# A nanobody interface with a DksA C4-type domain-containing protein

The starting design was a 124-residue nanobody that sat against a largely helical surface of its target, a DksA C4-type domain-containing protein. All structures and binding effects described here were computed, and none was measured.

Target sequence: MSEPGILLTARALVLHDLAARGFDDAVTVSALEDAVAERQWWLDQWPDGAEHIAGLVAQDMQDRLTDSGVRWPRCTACDDLNDHELRIEPELGPDPHWVCERAGISVSRLGQLT

Starting nanobody: QVQLVESGGGMVQPGGSLRLSCAASGFTFSEYAMSWVRRAPGKGPEWVSTISSDGSHTSYADSVKGRFTISRDNAKNTLYLQMNSLKPEDTALYYCTASRRFSSELLLLRSSYWGQGTQVTVSS

Here is the predicted structure of the unmutated complex.
């Protein structure tokens, strides 16, 4: 049996970081709701995956935004002139962080982007 | 809205063949790597095969190499799995999945989009 609080927490963390970069419009929030619903179904199939949920929802939103031509979240932590997005680390596991691969640094925990 | 709809499952005797299809919509299919994942009753997910977004690279779990062939038709937004020489241990629910990254088998669970699955049953 999945735990609804896990998905609500993941939603809140990812919504915070979307809003931190100005992506809090109705279309984006609807996409987040869709991603959360798909991960609820996913978690029902594989309950042992609960610790991965927050990082997976963040990565799901990155994919959906990329499909719309949007790179999120853009890195502001390094001097690289080429646009790039932060990466979730670990990709699977608890306590996901936003990481800049180019500088090799952890920028913030998921849900704490500024 | 993203949809992945699997079809082509069914009941078949050992040694038989089936061809699974996955119809995709709601995303740019040609930019996604596609995978098949299966789940046998009472077991966790098992990666089966992955194909790159342009179809140029494929990989297979050792348990299916030489028997299964993954392919895609980007013009029809469709993923396929040809399954030959089927064995009882191939019995499972087969899911179509999509990821923007061509992932190793170790990262299969991070695929962003998942179908509902099509049942394959191999028994005499």

Numbering runs sequentially along each chain, without an antibody scheme. The binder's framework residues P45, Y95, W114 and Q116 covered a patch formed by target W41, W42 and W46. Its third complementarity-determining region (CDR3) placed L109 against target W42 and hydrogen-bonded to target R39, D60 and D63. Binder Y32, R100 and Y113 converged on target D67.

Each variant was built from the best design so far, called the reference, and compared with it.

## The CDR3 contact surface

The first variant combined F27M, R100S and L109I, and its predicted affinity fell. In the reference, binder F27 had grazed target D67, R100 had formed a salt bridge with D67 while resting on target T66, and L109 had lain against target W42. The variant could not be placed reliably on the target. Serine is short and uncharged, so losing the salt bridge was a plausible cost, although the three effects could not be separated.

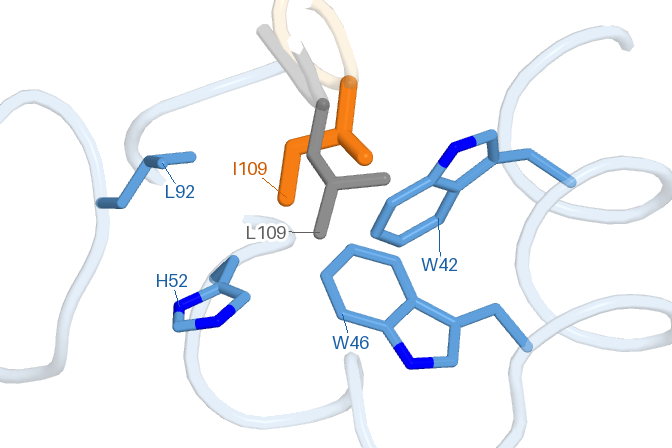
The L109I swap, with the old side chain in gray, the new one in orange, and target W42, W46, H52 and L92 in blue. In every panel, a dashed line is a polar contact in that particular model; the text counts only contacts that most of the models share.

S111E, S112Y and Y113E together were also disfavored by the calculation. Binder S111 had hydrogen-bonded through the backbone to target R39, S112 had bonded to target D60 and D63, and Y113 had contacted target R64 and D67. No dependable binding geometry emerged. Two added negative charges may have suited this aspartate-rich surface poorly, and tyrosine may have crowded the space at 112.

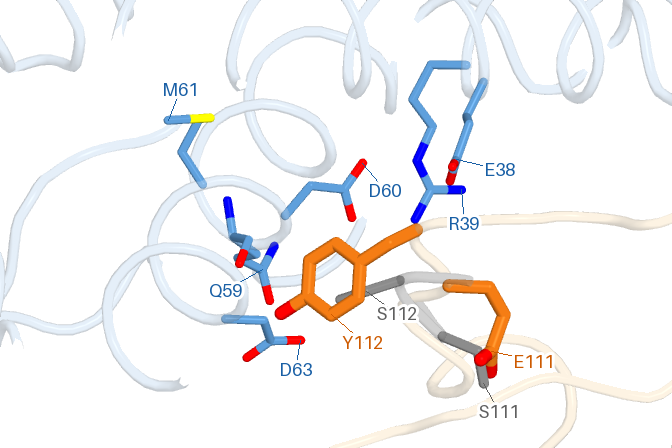
S112Y and S111E, laid onto the reference pose, near target E38, R39, D60 and D63.

## The CDR1 periphery

With E31N alone, predicted affinity rose. Neither glutamate nor asparagine at this CDR1 position kept a steady contact with the target. Elsewhere, binder L109 gained a backbone hydrogen bond to target R39, while binder Y113 lost its hydrogen bond to target D67. Removing a negative charge may have eased the approach to an acidic surface, but direct contacts did not explain the result. This variant became the reference.

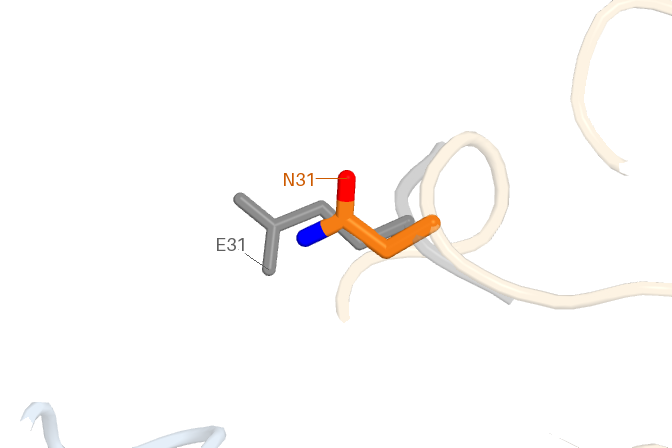
The E31N swap, with no target residue close enough to be drawn.

## CDR3 beside target W42 and D67

The paired swaps L106I and L109V lowered predicted affinity. Binder L106 had only brushed target L92, whereas L109 had both covered target W42 and bonded through the backbone to target R39. The new complex was too uncertain to interpret. Both replacements remain hydrophobic but branch next to the backbone, which may have altered the loop's shape, and valine also has a shorter reach.

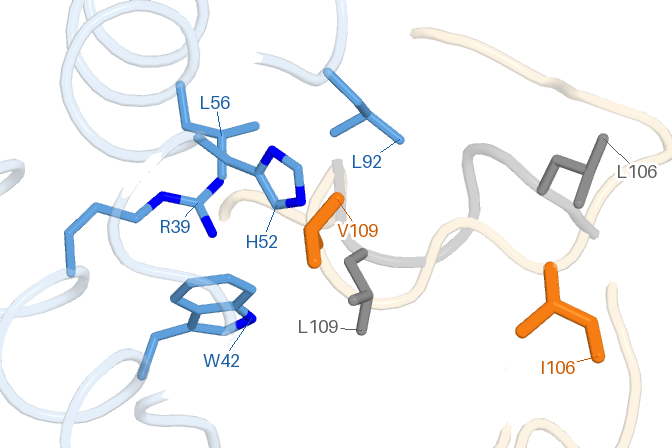
L109V and L106I among target R39, W42, H52, L56 and L92.

L109N by itself was strongly disfavored by the calculation. Leucine had offered a nonpolar surface to the indole ring of target W42. Asparagine is similar in size but ends in a polar amide, which is costly to bury without hydrogen-bond partners. No reliable placement was found, but the outcome suggested that hydrophobic character mattered here.

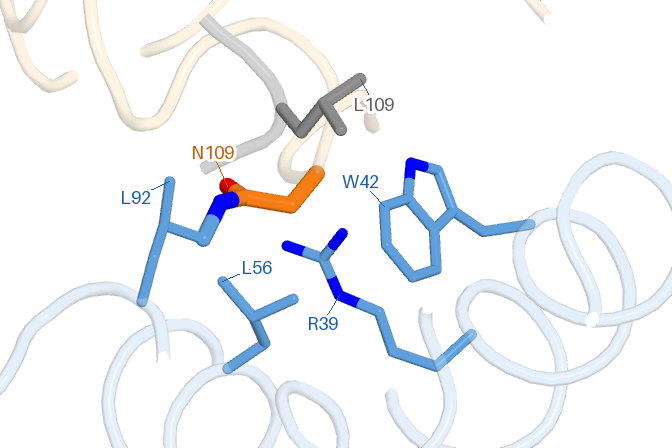
L109N beside target R39, W42, L56 and L92.

Predicted affinity fell with R100N. The long binder arginine had stretched across target D63 and T66 and paired its charge with target D67. Asparagine has neither that reach nor that charge, which probably accounted for the decline, though the variant's own contacts remained unresolved.

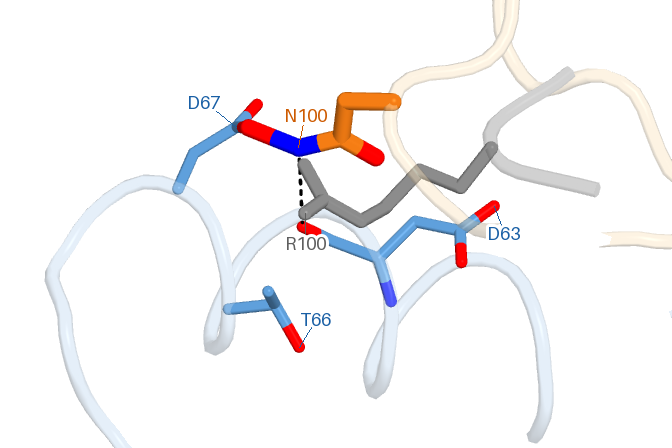
R100N with target D63, T66 and D67.

The next variant, L109Y, was disfavored as well. It put an aromatic ring where leucine had met target W42, and it yielded no trustworthy model of the complex. The penalty was smaller than for asparagine, perhaps because tyrosine retained a broad nonpolar surface while fitting the space less well than leucine.

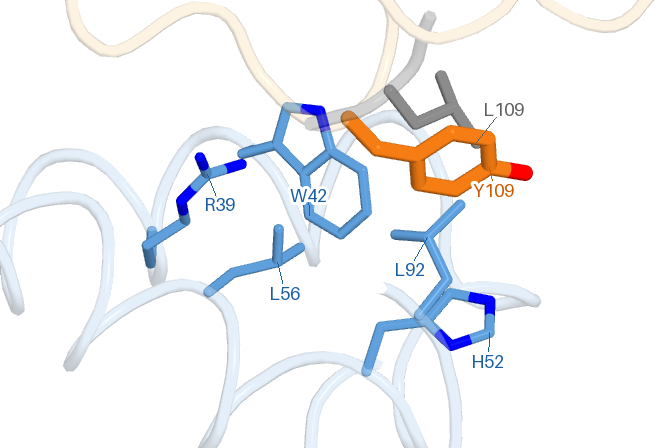
L109Y among target R39, W42, H52, L56 and L92.

## The acidic patch at target D60, D63 and D67

When S111A and S112N were introduced together, predicted affinity rose sharply. Alanine preserved the backbone hydrogen bond to target R39, an interaction that needs no serine hydroxyl. In the reference, binder S112 had bonded only to target D63, whereas N112 bonded to both D60 and D63 and lay against the latter. Binder R110 also gained a salt bridge with D63. The longer amide side chain may have spanned the two carboxylates better, but neither swap was tested alone. Both were carried forward.

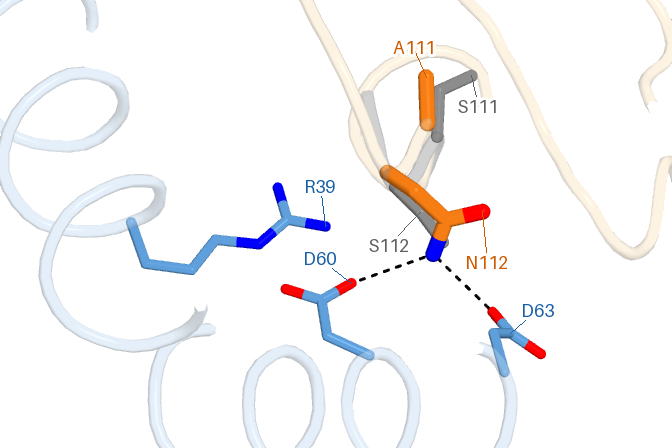
S112N and S111A with target R39, D60 and D63.

Y32F combined with S103T produced a large fall in predicted affinity. Binder Y32 had leaned on target D67 and hydrogen-bonded to it, while S103 had made only glancing contact with target E91. Neither replacement held a steady contact, and binder N112 lost both its bond to target D60 and its packing against D63. The missing tyrosine hydroxyl was the likelier cause, although S103T could have contributed.

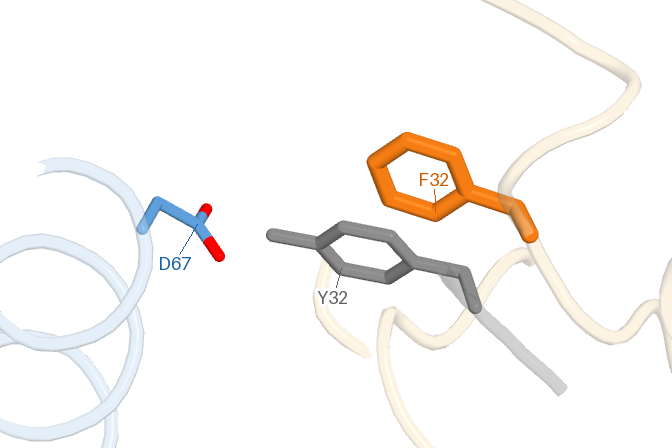
Y32F beside target D67.

The single swap N112T was disfavored by the calculation. Threonine rested against target D60 and D63 but hydrogen-bonded only to D63, whereas asparagine had bonded to both. Binder R100 picked up contact with target T66. The added packing apparently did not repay the lost hydrogen bond, and the reference kept N112.

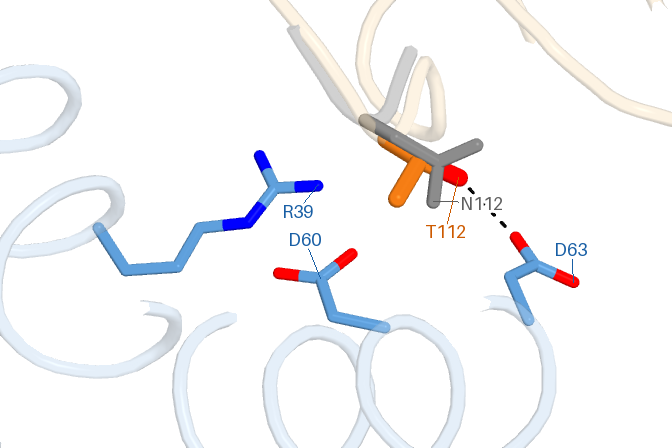
N112T with target R39, D60 and D63.

## The CDR3 backbone and its anchoring side chains

With L109P, predicted affinity fell steeply. In the reference, binder L109 had lain on target W42 and made backbone hydrogen bonds to both W42 and target R39. Proline kept the bond to R39 and touched target W42 and L92, but the bond to W42 disappeared, as did the contact between binder L107 and target L92. Proline lacks a backbone NH and restricts the chain, so it may have distorted the loop even while supplying hydrophobic contact.

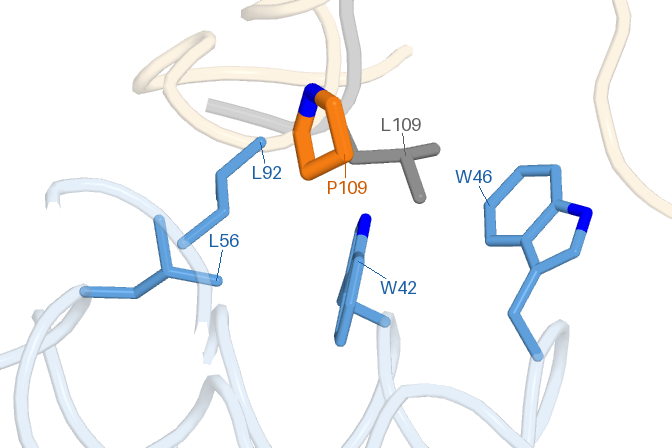
L109P among target W42, W46, L56 and L92.

A variant carrying R101G, L108F and N112T was favored by the calculation. Binder R101 had formed salt bridges with target D63 and E85 and a hydrogen bond with T66, none of which glycine replaced. Position 108 had no steady target contact before or after. T112 again exchanged the hydrogen bond to target D60 for packing, and binder L109 gained contact with target L92.

These contacts did not readily explain the gain. Because N112T alone had been disfavored, the benefit presumably came from R101G, L108F or the combination, perhaps through a change in loop shape. All three swaps entered the reference.

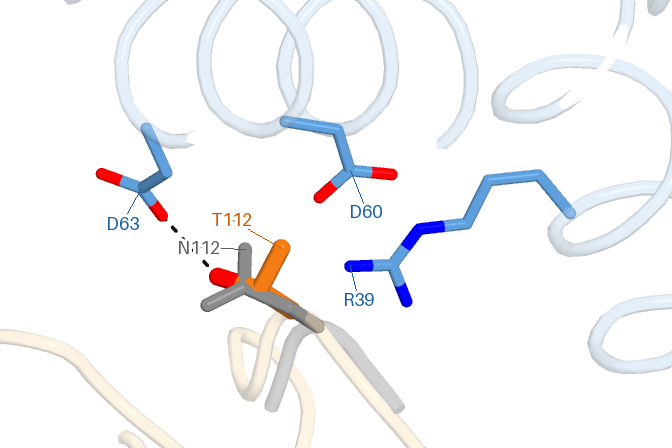
N112T in the variant also carrying R101G and L108F, with target R39, D60 and D63.

L109D caused a large drop in predicted affinity. Binder L109 had by now been nestled against both target W42 and L92, and the aspartate variant had no well-defined position on the target. Stripping water from a carboxylate to place it between nonpolar groups is expensive, a likely explanation that also agreed with the response to asparagine.

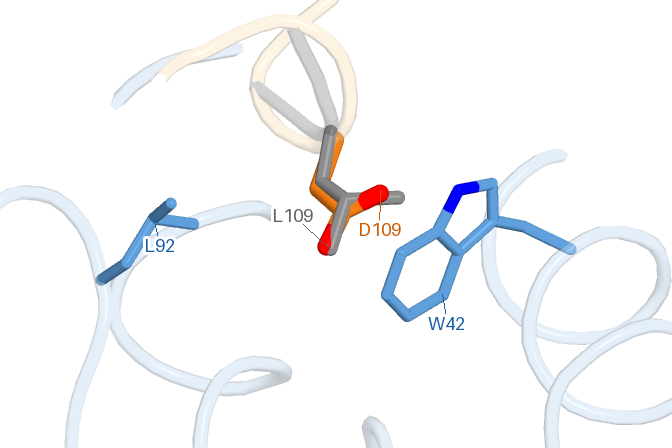
L109D beside target W42 and L92.

The calculation strongly disfavored A111P. Both serine and alanine at this binder position had supported a backbone hydrogen bond to target R39. Proline's ring may have prevented the main-chain geometry needed for that bond, although the complex was too poorly defined to confirm this.

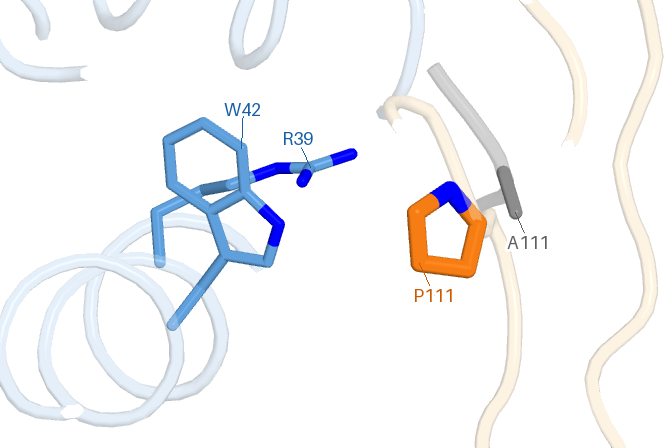
A111P with target R39 and W42.

Combining H57S, F108N and L109P sent predicted affinity far below that of the reference. Binder H57, in CDR2, and F108 had lacked lasting target contacts, while L109 had engaged target W42 and L92. No convincing arrangement of the complex was obtained. The earlier result for L109P made proline the leading suspect, without clearing the other two swaps.

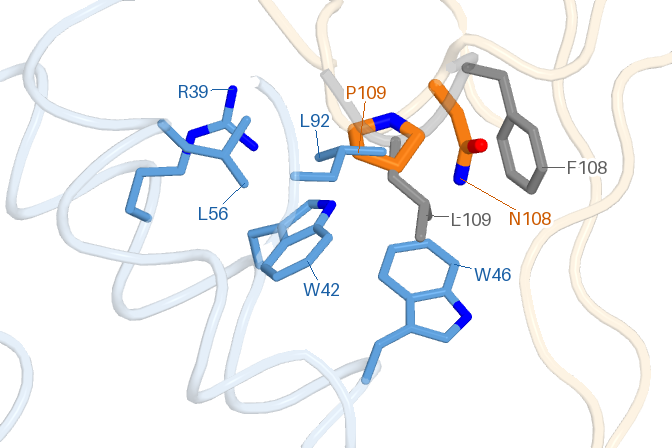
L109P and F108N among target R39, W42, W46, L56 and L92.

R100Y with Y113L was heavily disfavored. Binder R100 had lain along target D63 and T66 and formed the salt bridge with D67, whereas Y113 had only skimmed target E38, R64 and D67. The new contacts could not be assigned. As with serine and asparagine at 100, loss of the positive charge was a reasonable explanation, though the share due to Y113L remained unknown.

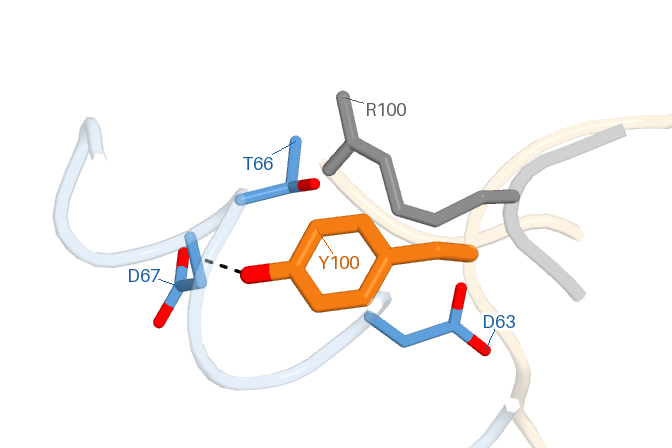
R100Y with target D63, T66 and D67.

For L109D, R110L and T112N together, predicted affinity again fell sharply. Binder L109 had contacted target W42 and L92, and T112 had met target D60 and D63. Binder R110 had lain against target L56 and Q59, hydrogen-bonded to Q59, made a backbone bond to target R39 and formed a salt bridge with D63. The variant could not be positioned with certainty. L109D had already been strongly disfavored alone, and leucine at 110 could not reproduce arginine's polar side-chain contacts, so any benefit from restoring N112 was probably overwhelmed.

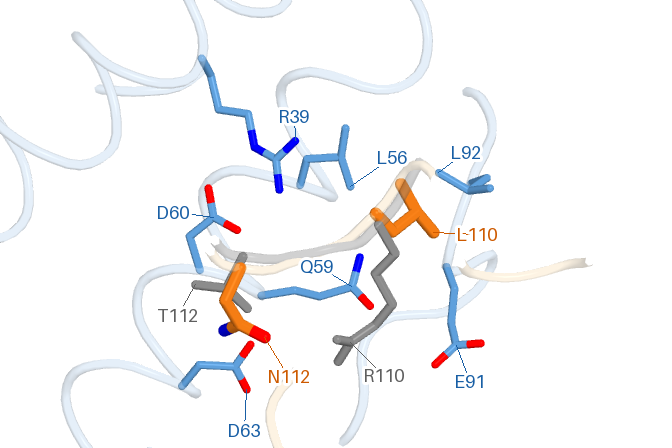
R110L and T112N, laid onto the reference pose, near target R39, L56, Q59, D60 and D63.

## The interface as a whole

The best design overall was the variant that introduced R101G, L108F and N112T. It differed from the start by E31N, R101G, L108F, S111A and S112T. The calculation strongly favored it over the starting design and modelled its interface with confidence.

Final nanobody: QVQLVESGGGMVQPGGSLRLSCAASGFTFSNYAMSWVRRAPGKGPEWVSTISSDGSHTSYADSVKGRFTISRDNAKNTLYLQMNSLKPEDTALYYCTASRGFSSELLFLRATYWGQGTQVTVSS

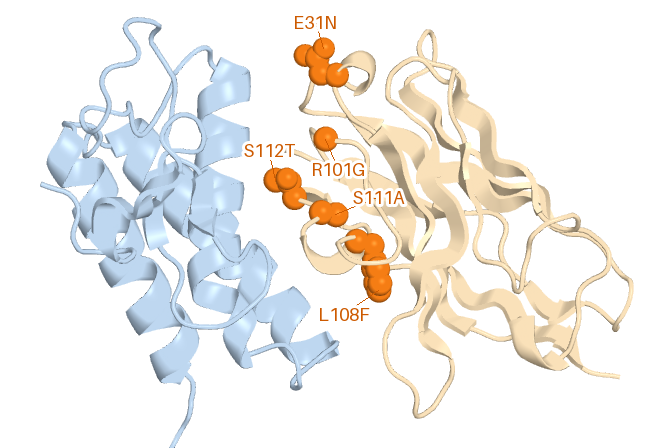
The whole final complex, with the target in pale blue, the binder in pale orange and side chains that differ from the start as orange spheres.

The predictions favored a binder that matched both the nonpolar and the acidic parts of this target. Framework P45, Y95 and W114 covered the target's tryptophans, and binder R39 bonded to target Q45, although no swap tested these positions. In CDR3, L107 met target E91 and L92. The clearest preference was for leucine at 109, against target W42 and L92, where polar, acidic, aromatic and proline replacements were each disfavored alone.

Along the acidic patch, the favored designs kept Y32 and R100 to offer target D67 a hydroxyl and a positive charge, with R110 reaching target D63. Position 112 suited a compact hydrogen-bond donor: asparagine was preferred in the direct comparison, while threonine served alongside G101 and F108. A small residue at 111 preserved the backbone bond to target R39, and neutral asparagine was preferred to glutamate at 31. The predictions argued against proline at 109 or 111, against new negative charge on the CDR3 contact surface, and against removing the side chains that held target D67 in the final complex.